Client: The target is the ribonuclease VapC from Halobacteria: MYCPDTNFLIDYVDTEREASEDAKALLESNPDRAYRIPSVALFEVLRGGARLRGAAGVADLIEQLDWADHLPLTPPAAREAVLVDGELETSGQKINLGDVLIAGTVREASGTIVTRDSHFANVDGLDVKRY

The starting design is a 64-residue minibinder: MTDEEFDRILAELLPVVRAIMARSGGPSSRRIASAFNDAYYRFDDNGPEAAQPALEKLRELLAQ

Folding the sequences together gives this model.
Amino acid sequence: MYCPDTNFLIDYVDTEREASEDAKALLESNPDRAYRIPSVALFEVLRGGARLRGAAGVADLIEQLDWADHLPLTPPAAREAVLVDGELETSGQKINLGDVLIAGTVREASGTIVTRDSHFANVDGLDVKRY
Amino acid sequence: MTDEEFDRILAELLPVVRAIMARSGGPSSRRIASAFNDAYYRFDDNGPEAAQPALEKLRELLAQ
């Protein structure tokens, strides 16, 4: 299953971003894949809609992202994220908290993260699909 | 600059961006909204230095 990160979701919904066409092309080229959005990635993209347009912005983005199911931040996913954080710290490759939580959620579910961020390649045991 | 100072700058620009979006739905207002969101996303993720290119782009668009 493909699990998009925050930047994928932003690129997908914002046609002014340079990578918007790349994000759309990934979906078009992989129509038979299961897509599940990690809860933290969903929160981060929806926050932008809320800042500009409040509840209407959130509702609009939820509708635009209706092609995917969700990947919840469960207790096992949170535990996995703590392990990811410690592994990256040990190797001097720390990433921000949101990305740690996303990586842990996806790795716990044995999913593939869809991202253009090279930092996720530093997470052992996490499958990465670039776009 | 500090996180607090950067956050205050974006908070002051927010009503300006909202007003532009309320008056127009055209390409220039979409570019302004996109730059504003990009500044916030980068700030939230990696702090004010990471957000500076997006803030500068936003100010440039607003000056047009």

Where do they meet?

Consultant: The binder's first two helices face a helical patch of the target, including E44, R47, G48, R51 and L52, and a loop running from D14 to R17. All structures and outcomes here are model predictions, plausible but untested by experiment.

Client: Each trial changes the template, meaning the best design so far. What does Y40L+D44N do?

Consultant: It is predicted to impair binding. In binder helix 2, L40 rests against target R51 as the tyrosine does, but neutral N44 gives up the aspartate's salt bridges to target R47 and R51. The lost charge is a plausible cause, though neither replacement appears alone.

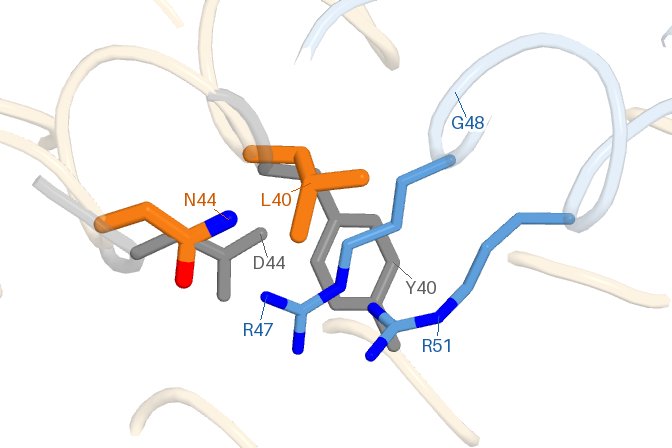
Y40L+D44N near target R47, G48 and R51, with old side chains gray, new ones orange and target residues blue. Only one of the repeated predictions is pictured each time, with dashes for its possible hydrogen bonds; only those that persist from model to model count as bonds in the text.

Client: And R30S+Y40L+Y41M, all in helix 2?

Consultant: Predicted binding is greatly impaired, with no reliable placement of the binder. In the template, R30 pairs with target E16, while Y41 lies against target I10 and G48 and hydrogen-bonds to the V45 backbone. Serine lacks the charge and methionine the hydroxyl, but their effects can't be separated from Y40L.

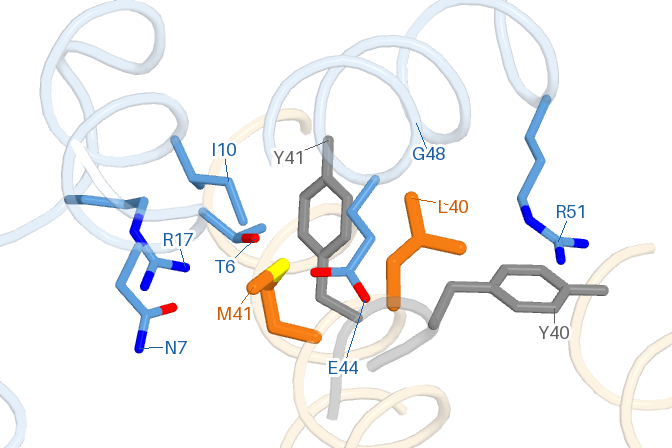
Y40L and Y41M, overlaid on the template's pose, near target I10, G48 and R51.

Client: What about L14H+D44Q+D45F?

Consultant: This is predicted to impair binding severely, leaving the docking uncertain. Binder L14, in helix 1, only grazes target R51 and L52. Replacing D45 removes a negative charge near target E44, but replacing D44 also removes the partner of two target arginines.

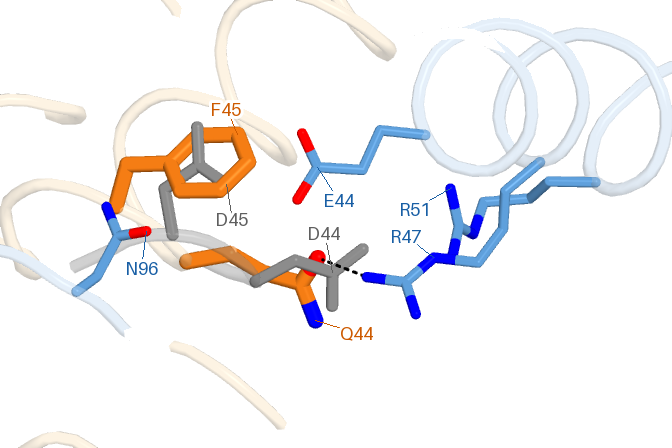
D44Q and D45F beside target E44, R47, R51 and N96.

Client: What happens with R30E alone?

Consultant: The model predicts sharply impaired binding and finds no dependable arrangement. Binder R30 both lies against target E16 and forms a salt bridge with it, so reversing the charge probably turns attraction into repulsion.

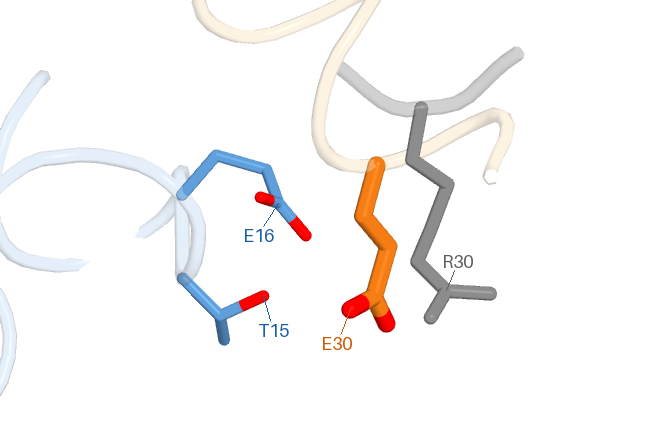
R30E, overlaid on the template's pose, by target T15 and E16.

Client: And R31Q+D38N?

Consultant: Binding is predicted to be heavily impaired, with the binder's position unresolved. Both helix 2 residues face the target loop: R31 leans on E16, and D38 pairs with R17. Neutral amides probably match those charged partners less well.

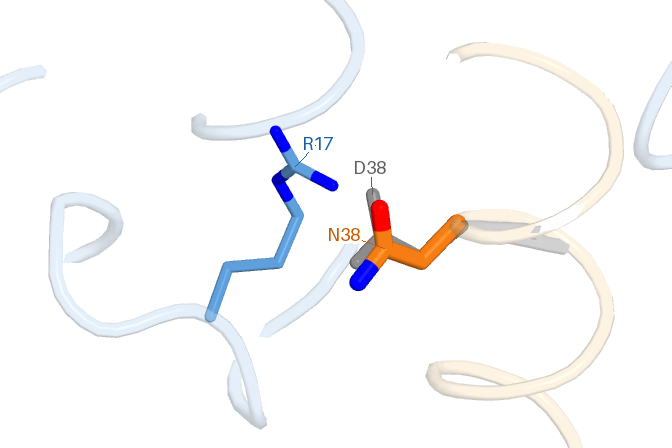
D38N, overlaid on the template's pose, next to target R17.

Client: How does L14F+M21F fare in helix 1?

Consultant: It is predicted to impair binding greatly, and no convincing complex emerges. Binder M21 nestles against target L52 and R53, with L14 at the fringe of the same patch. Rigid rings may fit poorly where these flexible side chains sit.

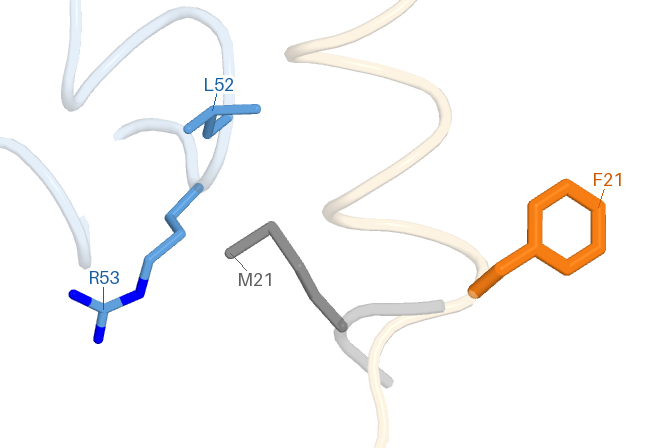
M21F, overlaid on the template's pose, beside target L52 and R53.

Client: What about V17R+D45R?

Consultant: Again the prediction is badly impaired binding, without a trustworthy placement. Arginine at binder position 45 might seem to suit target E44. However, V17R puts a long, charged side chain in helix 1, where valine just brushes the nonpolar target L52. Either could be responsible.

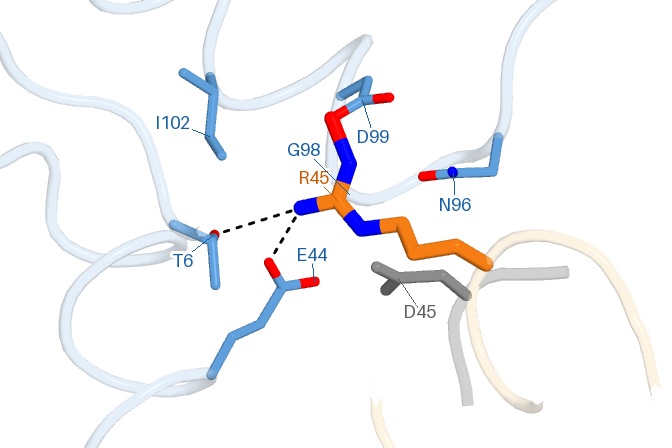
D45R among target E44, N96 and D99.

Client: And F36W+Y40F, in helix 2?

Consultant: This pair is predicted to improve binding and becomes the template. W36 extends the phenylalanine's contact with target L52 to R51, and F40 covers target R47 and G48 as well as R51. Aromatic faces suit arginine side chains and the exposed backbone at glycine, which may explain the gain.

Binder D44 loses its salt bridge to target R51, but D7 in helix 1 gains one. Binder D45 moves away from target E44 and hydrogen-bonds to N96, while binder N37 loosens against target G48.

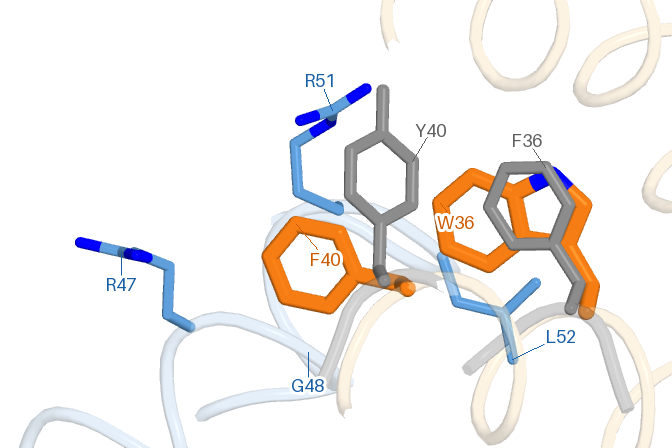
F36W+Y40F against target R47, G48, R51 and L52.

Client: What does L14K+D38G+Y41I do?

Consultant: It is predicted to impair binding drastically, and the docking becomes unreliable. Lysine puts charge where binder L14 now presses on target L52. Glycine cannot pair with target R17, and isoleucine lacks the tyrosine's reach and hydroxyl for target I10, V45 and G48. Any of these may contribute.

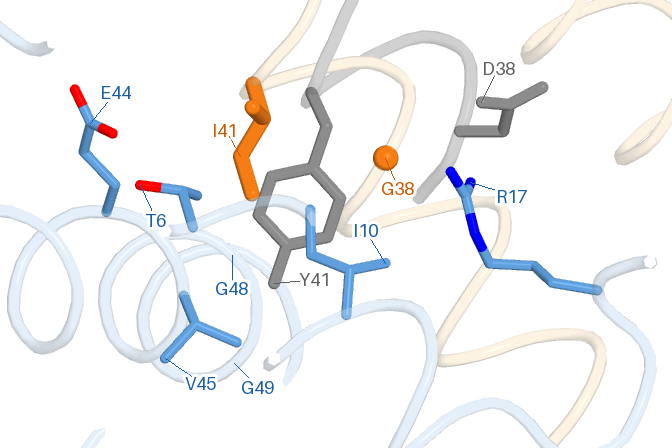
D38G and Y41I near target I10, R17, V45 and G48.

Client: And R18M+S34N?

Consultant: Predicted binding is strongly impaired, with no settled position for the binder. R18, in helix 1, hydrogen-bonds to the backbone of target R51 and L52, which methionine's side chain cannot do. S34, in helix 2, hydrogen-bonds to target D14 and touches E16, where asparagine may be too large.

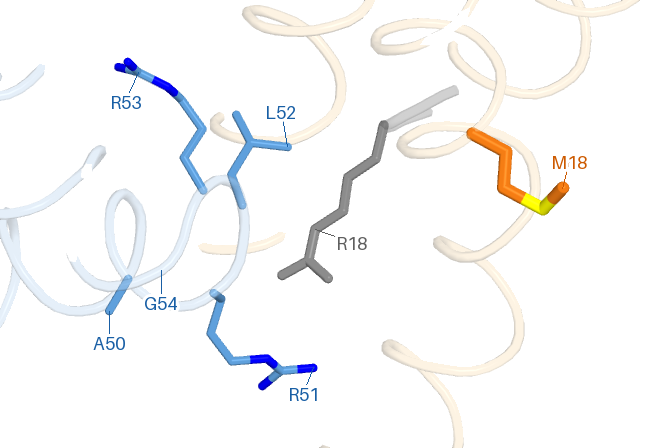
R18M, overlaid on the template's pose, near target R51, L52 and R53.

Client: What about R18G by itself?

Consultant: That is predicted to impair binding severely too, with no credible docking. The arginine's hydrogen bonds to the target backbone probably anchor the binder, although glycine may also destabilize helix 1.

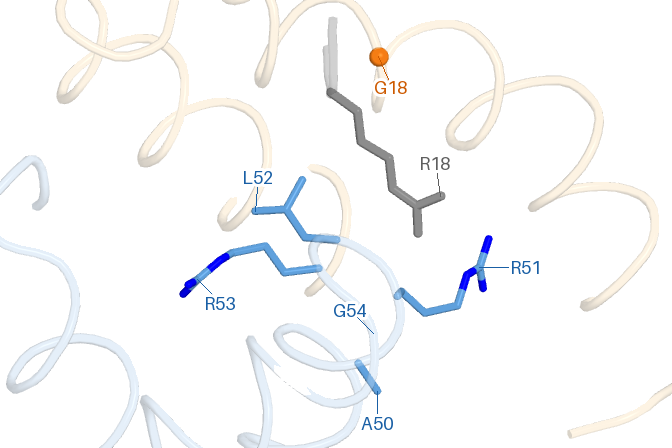
R18G, overlaid on the template's pose, near target R51, L52 and R53.

Client: And L14V?

Consultant: Binding is predicted to improve, so valine is carried forward in the template. It keeps the leucine's contact with target L52, and binder V17 now settles against L52 too. The shorter side chain may let helix 1 fit more closely, even though binder R18 loses its hydrogen bond to target R51.

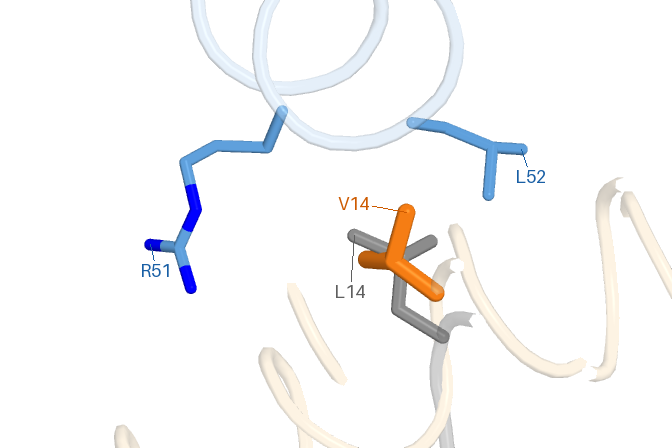
L14V beside target R51 and L52.

Client: What does V14F do there?

Consultant: It is predicted to impair binding greatly. The ring only skims target R51 and L52. Binder D7 and W36 lose their contacts with R51, and binder V17 loses L52, suggesting that the bulk pushes its neighbors out of place.

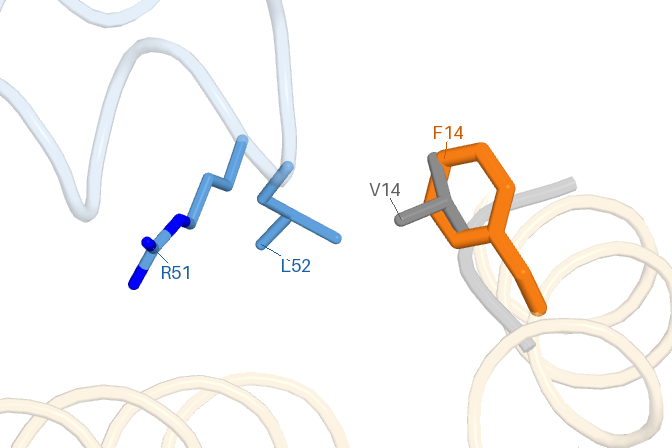
V14F beside target R51 and L52.

Client: How about A33G+N37L+P48A?

Consultant: The model predicts improved binding, making this the template. In helix 2, L37 sits snugly on target G48 and L52, which the asparagine only grazes. That nonpolar match is the likeliest reason, though it isn't isolated. Binder position 33 hardly meets target L52 before or after, and binder position 48, in helix 3, has no consistent target contact. Binder M21 loses touch with target R53.

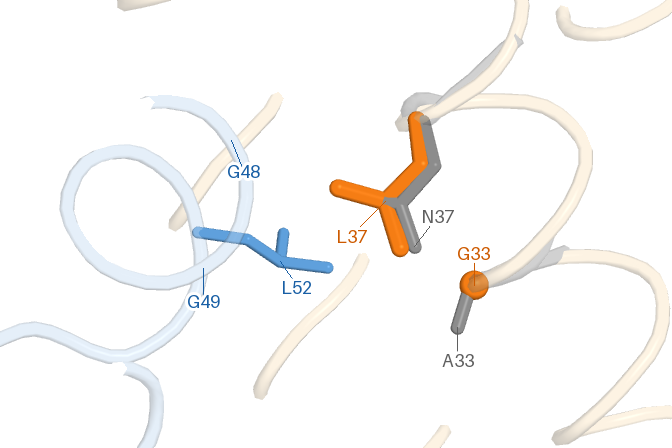
A33G and N37L near target G48, G49 and L52.

Client: And R18K+D38A+D44E?

Consultant: Together they are predicted to impair binding. K18 loses the arginine's hydrogen bond to the target L52 backbone and its contact with R53, and A38 cannot form the salt bridge to target R17. E44 on the binder keeps the pairing with target R47, so the first two replacements are the likelier causes.

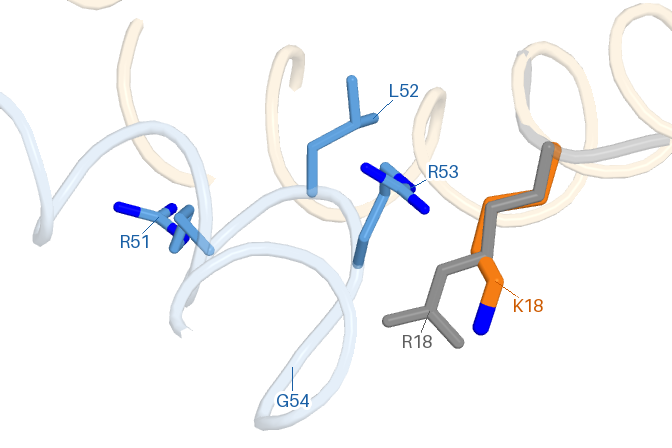
R18K near target R51, L52, R53 and G54.

Client: What about V14E?

Consultant: Predicted binding is greatly impaired. The glutamate still touches target L52 and adds a salt bridge to R51, so the contacts don't explain the result. Burying a charge beside leucine may cost more than the pairing returns.

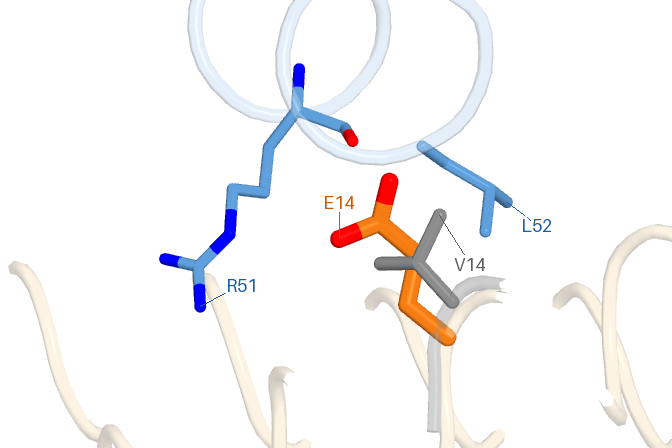
V14E beside target R51 and L52.

Client: Which design is best overall?

Consultant: The one carrying L14V+A33G+F36W+N37L+Y40F+P48A, with a confidently modelled interface and a large predicted improvement in binding over the start: MTDEEFDRILAELVPVVRAIMARSGGPSSRRIGSAWLDAFYRFDDNGAEAAQPALEKLRELLAQ

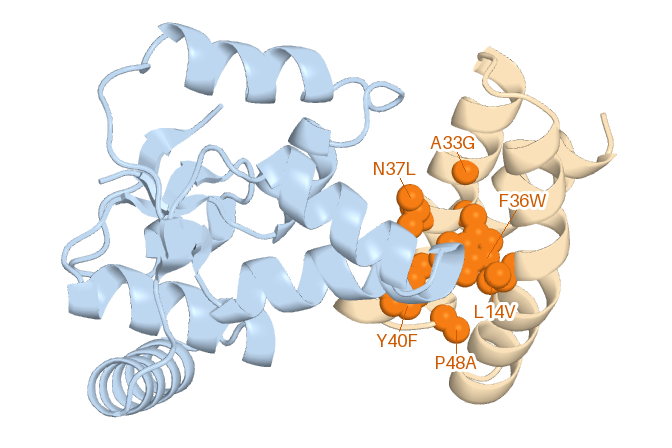
The final complex, with the target pale blue, the binder pale orange and side chains that differ from the start as orange spheres.

Client: So what does this target want from a binder?

Consultant: The predictions favor nonpolar cover over target G48, R51 and L52. On the binder, that means a compact valine at 14, supported by V17 and M21, with W36, L37 and F40 along helix 2. Y41 adds a ring against target I10 and a hydrogen bond to the V45 backbone.

Around that core, they favor binder R18 for the target L52 backbone and R30 for target E16, the two arginines whose replacement alone is heavily penalized. With less direct evidence, they favor keeping binder R31 and S34 against the target loop, and acidic side chains at 7, 38 and 44 for target R51, R17 and R47, respectively.

Avoid bulk or charge at binder position 14, glycine at 18 and a negative charge at 30, and be wary of removing the acids that pair with the target's arginines.